Target, the HigA family addiction module antidote protein from Desulfovibrionaceae: MADFTPIHPGEVLLKDFIEPLEVSHDKLAADLCTSEQHMGEIITGNRSITVETAMRLASFFGTSPQFWLNMQHQYDLVVFQKNNGGNGC

Starting binder, a 63-residue minibinder: SKKRRSIMIYDENGTLVNLVSFYKEEDEEITEELIQAVIQRGKQLNGGLTEDQIEQVRKALLN

The predicted pose of the binder on its target:
Amino acid sequence: MADFTPIHPGEVLLKDFIEPLEVSHDKLAADLCTSEQHMGEIITGNRSITVETAMRLASFFGTSPQFWLNMQHQYDLVVFQKNNGGNGC
Amino acid sequence: SKKRRSIMIYDENGTLVNLVSFYKEEDEEITEELIQAVIQRGKQLNGGLTEDQIEQVRKALLN
């Protein structure tokens, strides 16, 4: 049975863009105006894609900015739901 | 072992606007039931799909 659990947009970035297009990690980090460590945290799911990063990814890869932001949004909703959002504000 | 699949959804201008990601067993066949499940997920994520987008999803899965 297929598993449709949303994945972190960093995994999509790595597996569907960086690897197939053979993009240099140092070049991409430079174009994102960030360090390779910071980009690595995005790729491993330990850092969210911001609006600025989404805009730069869209320019670099020819997607819409919403493509990246919507994936981040869906991932965040699922993470919140799995944690059962059980505490108050 | 499970294999990751990503099905990209484009608008009428060819811009990548959404994606359906899922895992399935590597030896699992692409059945009509699976195809309909991916289409329904795409409708959910994208707020609907055009007939052209539904066909894009089907073709991508059957490649």
């Amino acid at each position: 049975m297929a598993d449709f659990t949303p994945i972190h947009p960093g995994e999509v970035l790595l597996k569907d863009f960086i690897e197939p297009l053979e993009v240099s990690h140092d070049k991409l980090a430079a174009d994102l105006c960030t360090s390779e460590q910071h980009m690595g945290e995005i790729i491993t799911g330990n850092r969210s894609i911001t609006v600025e990063t989404a805009m730069r990814l869209a320019s670099f890869f020819g997607t819409s900015p919403q493509f990246w932001l919507n994936m981040q949004h869906q991932y965040d909703l699922v993470v919140f739901q799995k944690n059962n959002g059980g505490n108050g504000c | 072992s499970k294999k990751r699949r990503s099905i990209m959804i484009y608008d009428e201008n060819g811009t990548l606007v959404n994606l359906v990601s899922f895992y399935k067993e590597e030896d699992e066949e692409i059945t009509e039931e699976l195809i309909q499940a991916v289409i329904q997920r795409g409708k959910q994520l994208n707020g609907g799909l055009t007939e052209d987008q539904i066909e894009q999803v089907r073709k991508a899965l059957l490649n």

The site combined a hydrophobic patch on the target (V12, F17, F67), the nearby acidic residues E11 and D16, and the N-terminal loop bearing F4. The binder's second strand ran across this surface, with backbone hydrogen bonds from L16 to target S64 and from Y23 to target D3. Its first strand presented R4 to the acidic pair, and its first helix helped enclose target F4. All structures and binding outcomes described here were computed, and none was measured.

## Mutant 1: N18D/R41Q

The N18D/R41Q mutant was predicted to bind the target about as well as the starting design, which remained the incumbent. On the binder's second strand, aspartate only grazed target F67, as asparagine had. In the first helix, glutamine took over arginine's packing against target F4, suggesting that this contact did not require a positive charge.

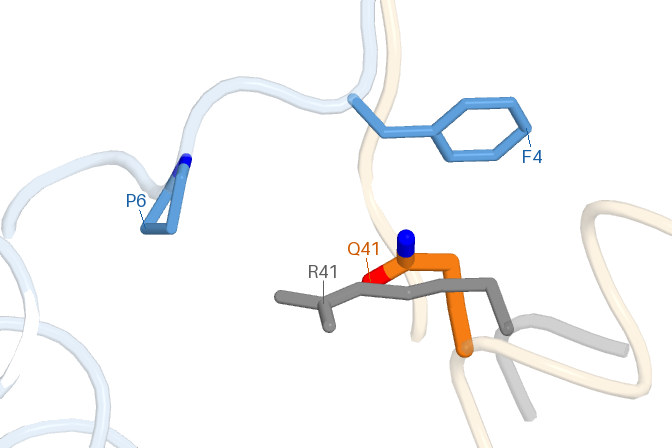
R41Q beside target F4 and P6, with the old side chain gray, the new one orange and target residues blue. Only one of the repeated predictions is pictured each time, with dashes for its possible hydrogen bonds; only those that persist from model to model count as bonds in the text.

## Mutant 2: N18P

After N18P, the binder was expected to bind more loosely, and the edit was dropped. The marginal contact with target F67 gave way to a model with no reliable placement of the binder. Proline lacks an amide hydrogen and restricts the backbone, so it may have distorted the second strand.

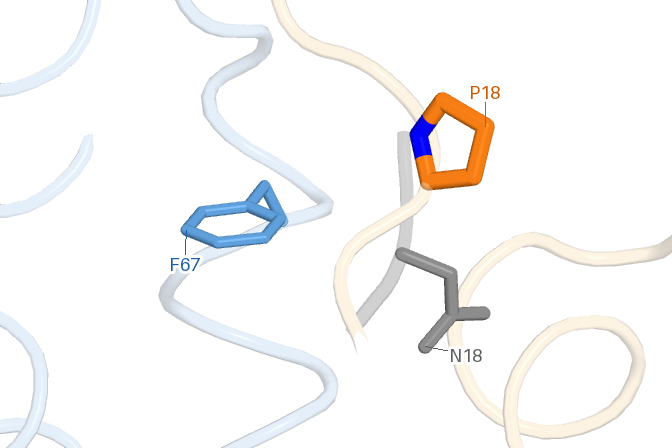
N18P with target F67.

## Mutant 3: V57I

V57I left the binder's predicted potency essentially unchanged and was not kept. Neither valine nor the slightly larger isoleucine made a lasting target contact from this position in the second helix.

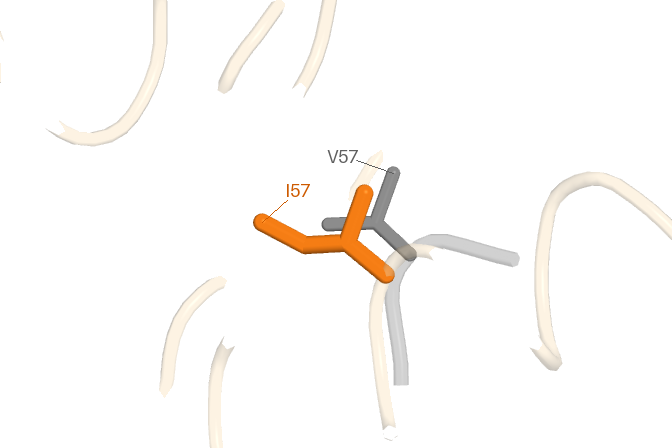
V57I, with no target residue close enough to be drawn.

## Mutant 4: N18A

The N18A mutant showed better predicted binding and became the incumbent. Alanine still only brushed target F67, but binder L34 gained packing against target F4, and binder L45 a backbone hydrogen bond with target N70. Removing the polar group may have let the binder settle differently, although the local contact did not explain the gain.

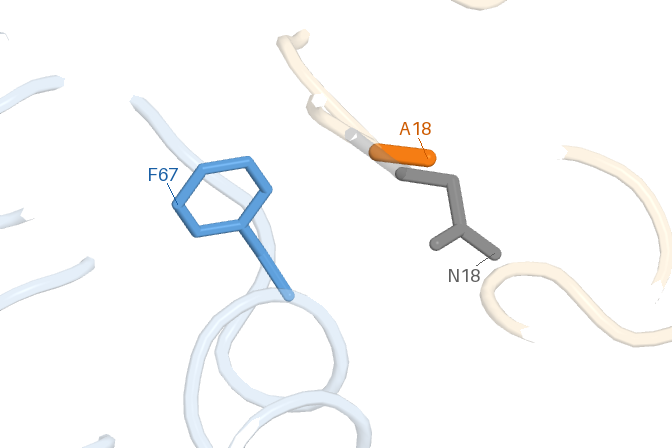
N18A with target F67.

## Mutant 5: V17I

Set against the incumbent, V17I was computed to be roughly equivalent and was not retained. Both branched side chains only skimmed target S64 and F67 from the second strand. A contact between binder E28 and target M1 disappeared at no evident cost.

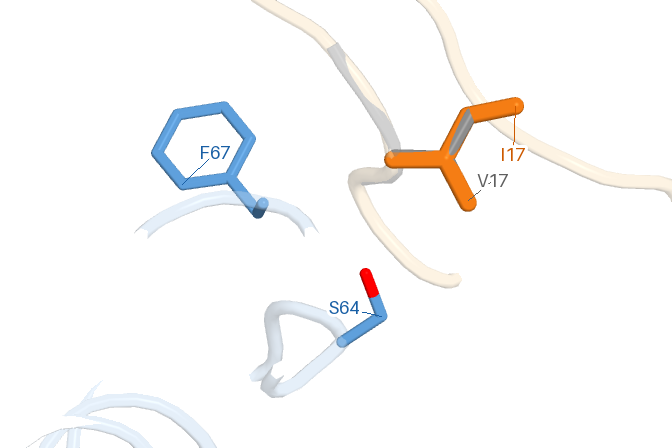
V17I with target S64 and F67.

## Mutant 6: E33R

The E33R mutant was predicted to be a far worse binder than the incumbent and was rejected. The glutamate, in the first helix, had no persistent target contact, yet with arginine the complex could not be modelled with confidence. Charge reversal might have disturbed the binder itself, but the contacts offered no explanation.

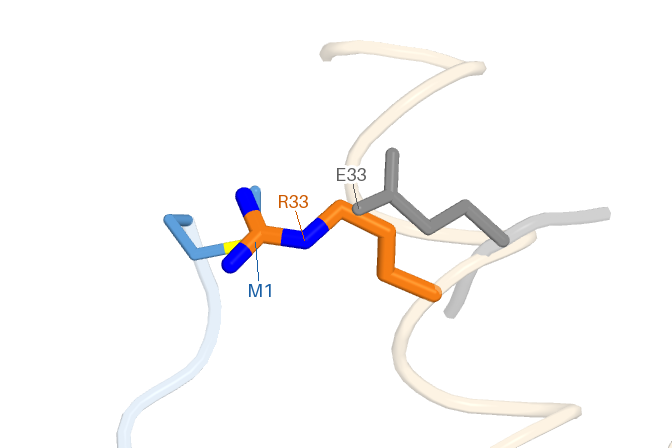
E33R laid onto the earlier design's pose, with target M1.

## Mutant 7: L19M

After L19M, the binder was expected to bind more tightly, and the edit was carried forward. Methionine packed from the second strand against target V12, D16 and F67, as leucine had, and its flexible, unbranched chain may have fitted this largely hydrophobic surface better. Binder R4 gained contact with target I7. The improvement came despite the loss of polar links from binder R4 and Y23 to target E11, and from binder S6 to target D16.

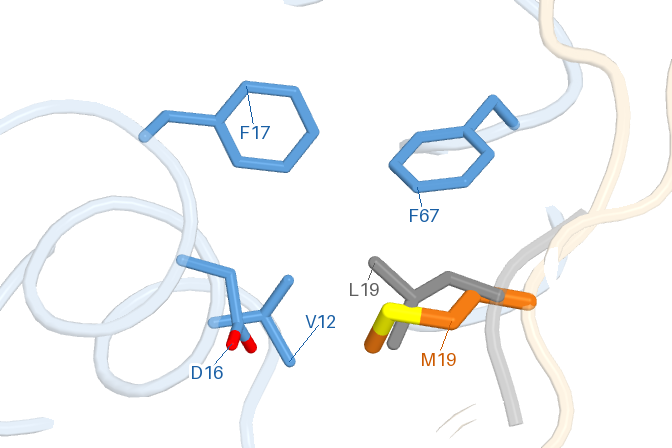
L19M among target V12, D16, F17 and F67.

## Mutant 8: L45H

L45H lowered the binder's predicted potency and was discarded. Histidine preserved the first helix's backbone hydrogen bond with target N70 but lost leucine's packing against target Q74. New contacts from binder E28 to target M1 and binder R41 to target F4 did not compensate, suggesting that an aliphatic side chain suited this position better.

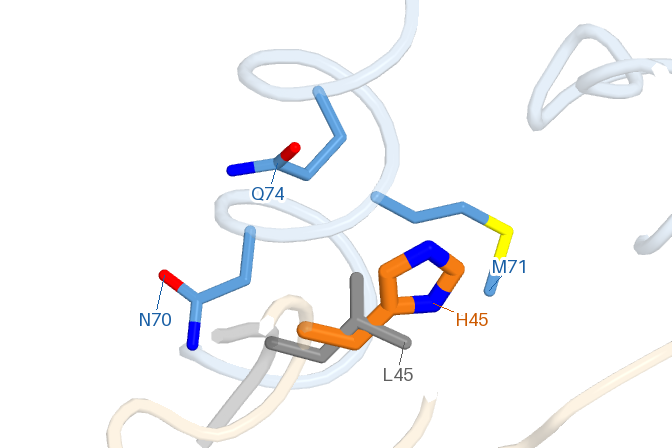
L45H with target N70, M71 and Q74.

## Mutant 9: I7V/R41A

The I7V/R41A mutant showed improved binding in the prediction, and both edits entered the incumbent. Binder position 7, on the first strand, had no stable target contact with either residue. In the helix, arginine had by now only grazed target F4, P6 and Q74, whereas alanine packed against F4. A small side chain may have let that ring approach more closely, but the two edits were not tested separately.

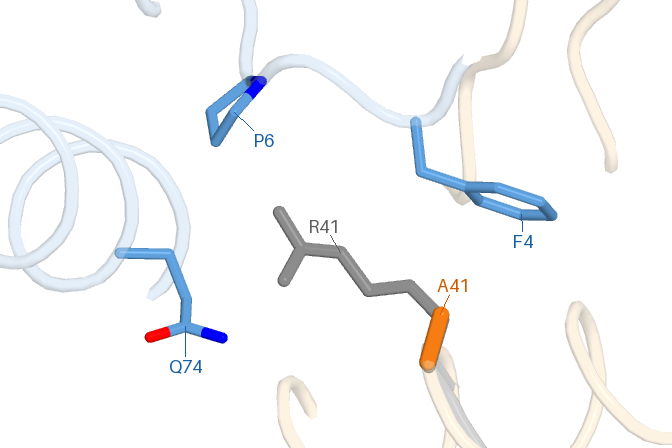
R41A with target F4, P6 and Q74.

## Mutant 10: M19H

Relative to the incumbent, M19H was computed to be far worse, so methionine stayed. Histidine still packed against target V12 and F67, reached target M71, and replaced packing on target D16 with a hydrogen bond. That bond probably could not repay the cost of placing a rigid, polar ring against the hydrophobic patch.

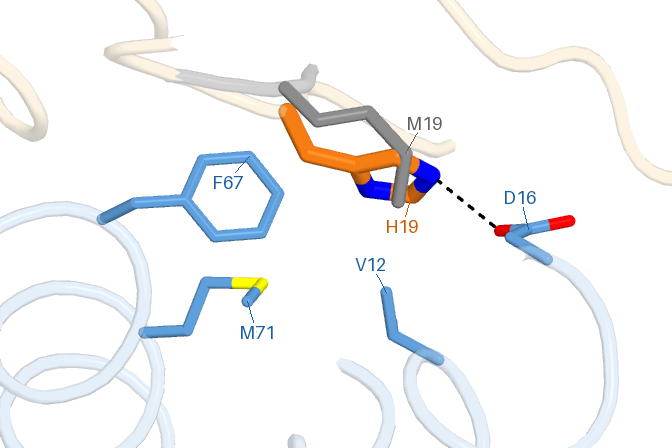
M19H among target V12, D16, F67 and M71.

## Mutant 11: R4A/L34I

The R4A/L34I mutant was a much poorer binder than the incumbent in the prediction and was set aside. Alanine on the first strand gave up arginine's salt bridge with target D16 and its packing on target I7. Isoleucine in the first helix lost leucine's contact with target F4, and binder K2 lost its hydrogen bond to the backbone of target M1. Either edit, or both, could have been responsible.

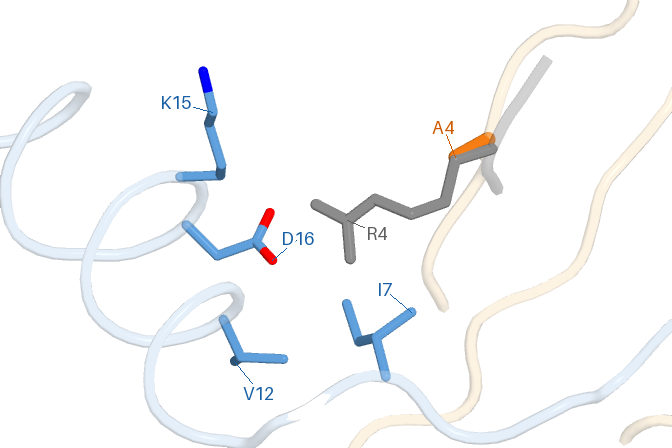
R4A with target I7, V12, K15 and D16.

## Mutant 12: V20F

After V20F, the binder was expected to bind far more loosely, and valine was retained. It had packed from the second strand against target F4, whereas phenylalanine yielded no dependable model of the complex. The larger ring probably crowded the space that F4 occupied.

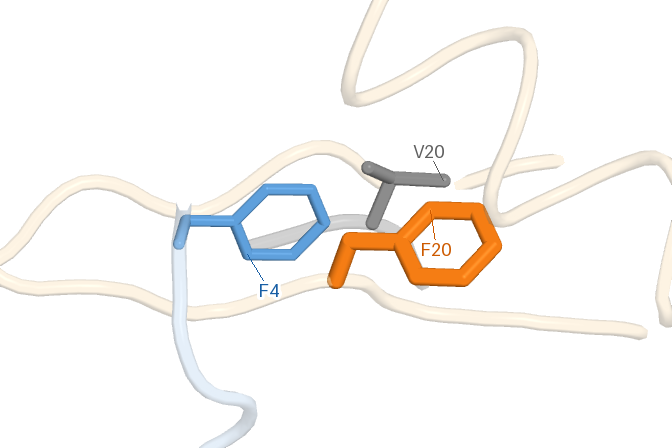
V20F with target F4.

## Mutant 13: A18N/M19L

A18N/M19L, which restored two starting residues, made the binder much less potent in the prediction and was rejected. The target partners of both positions were unchanged, but binder L45 lost its backbone hydrogen bond with target N70. The polar links from binder R4 and Y23 to target E11, and from binder S6 to target D16, returned without rescuing the design. This agreed with the separate gains from N18A and L19M.

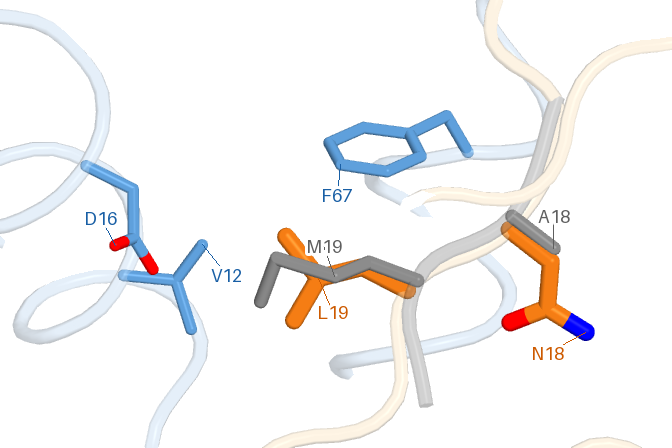
A18N/M19L with target V12, D16 and F67.

## Mutant 14: S21V

The S21V mutant showed stronger predicted binding and replaced the incumbent. Serine had only lightly touched target F4 and I7, whereas valine packed against I7. Being hydrophobic and well suited to strands, it plausibly improved both the contact and the local backbone. Binder R4 shifted its packing from target I7 to K15 and regained its salt bridge with target E11, to which binder Y23 again hydrogen-bonded.

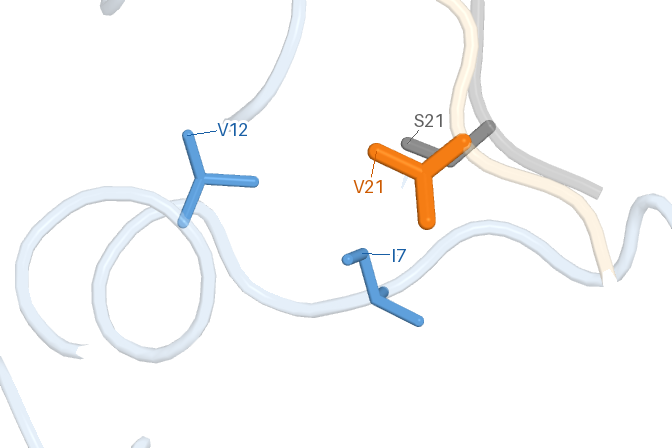
S21V with target I7 and V12.

## Mutant 15: R4Q

Compared with the incumbent, R4Q was computed to be worse and was not adopted. Arginine had bridged target E11 and D16 and packed against target K15, despite their like charges. Neutral glutamine only grazed E11, and binder Y23 lost its hydrogen bond to that residue. This single edit suggested that a long, positively charged side chain suited the acidic pair.

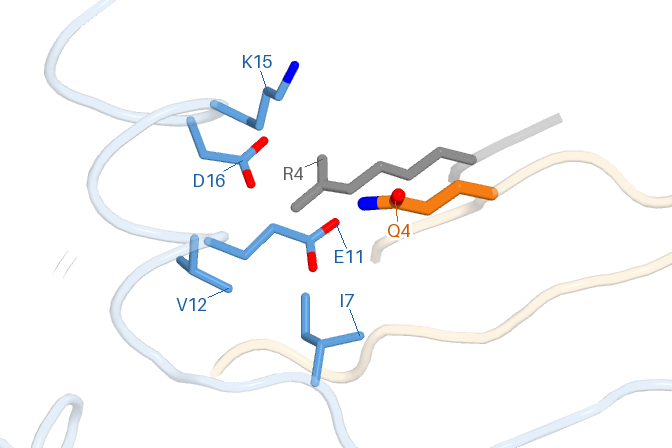
R4Q with target I7, E11, V12, K15 and D16.

## Mutant 16: R4H/A18Y

The R4H/A18Y mutant was predicted to bind far worse than the incumbent, and neither edit was kept. Histidine replaced arginine's salt bridges with a hydrogen bond to target D16, while the bulky tyrosine only brushed target F67 and N70. Binder Y23 gained packing on target I7, and binder K24 lost contact with target A2. Losing the charge probably contributed, as with R4Q, but tyrosine's share could not be separated.

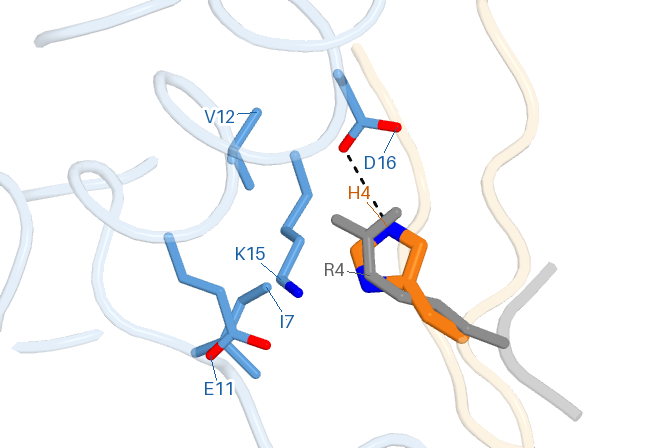
R4H with target I7, E11, V12, K15 and D16.

## The resulting design and its interface

The best design carried I7V/N18A/L19M/S21V/R41A and was predicted to bind far better than the start, with a confidently modelled interface.

Final binder: SKKRRSVMIYDENGTLVAMVVFYKEEDEEITEELIQAVIQAGKQLNGGLTEDQIEQVRKALLN

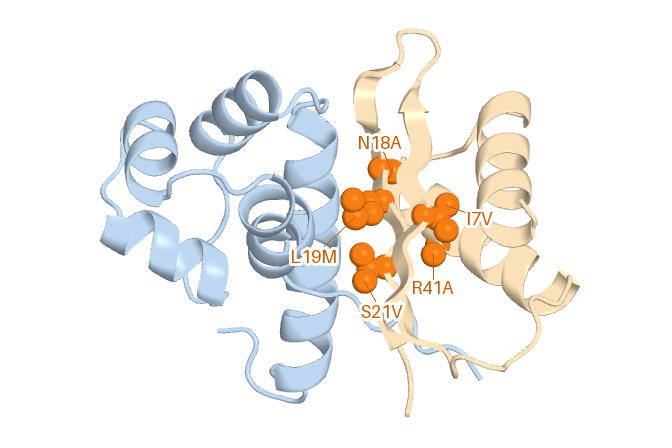
The final complex, with the target pale blue, the binder pale orange and side chains that differ from the start as orange spheres.

The predictions favored a largely hydrophobic second strand, anchored by backbone hydrogen bonds from binder L16 and Y23. They preferred alanine at binder position 18, flexible methionine at 19 against target D16, F17 and F67, and valine at 21 against target I7. Target F4 was enclosed by binder V20, F22, L34, A37, V38 and A41, with valine much preferred to phenylalanine at 20. At the margins, the predictions favored arginine at binder position 4 for target E11 and D16, and leucine at 45 beside target N70 and M71. They argued against proline at binder position 18, histidine at 19 or 45, loss of the charge at 4, and charge reversal at 33.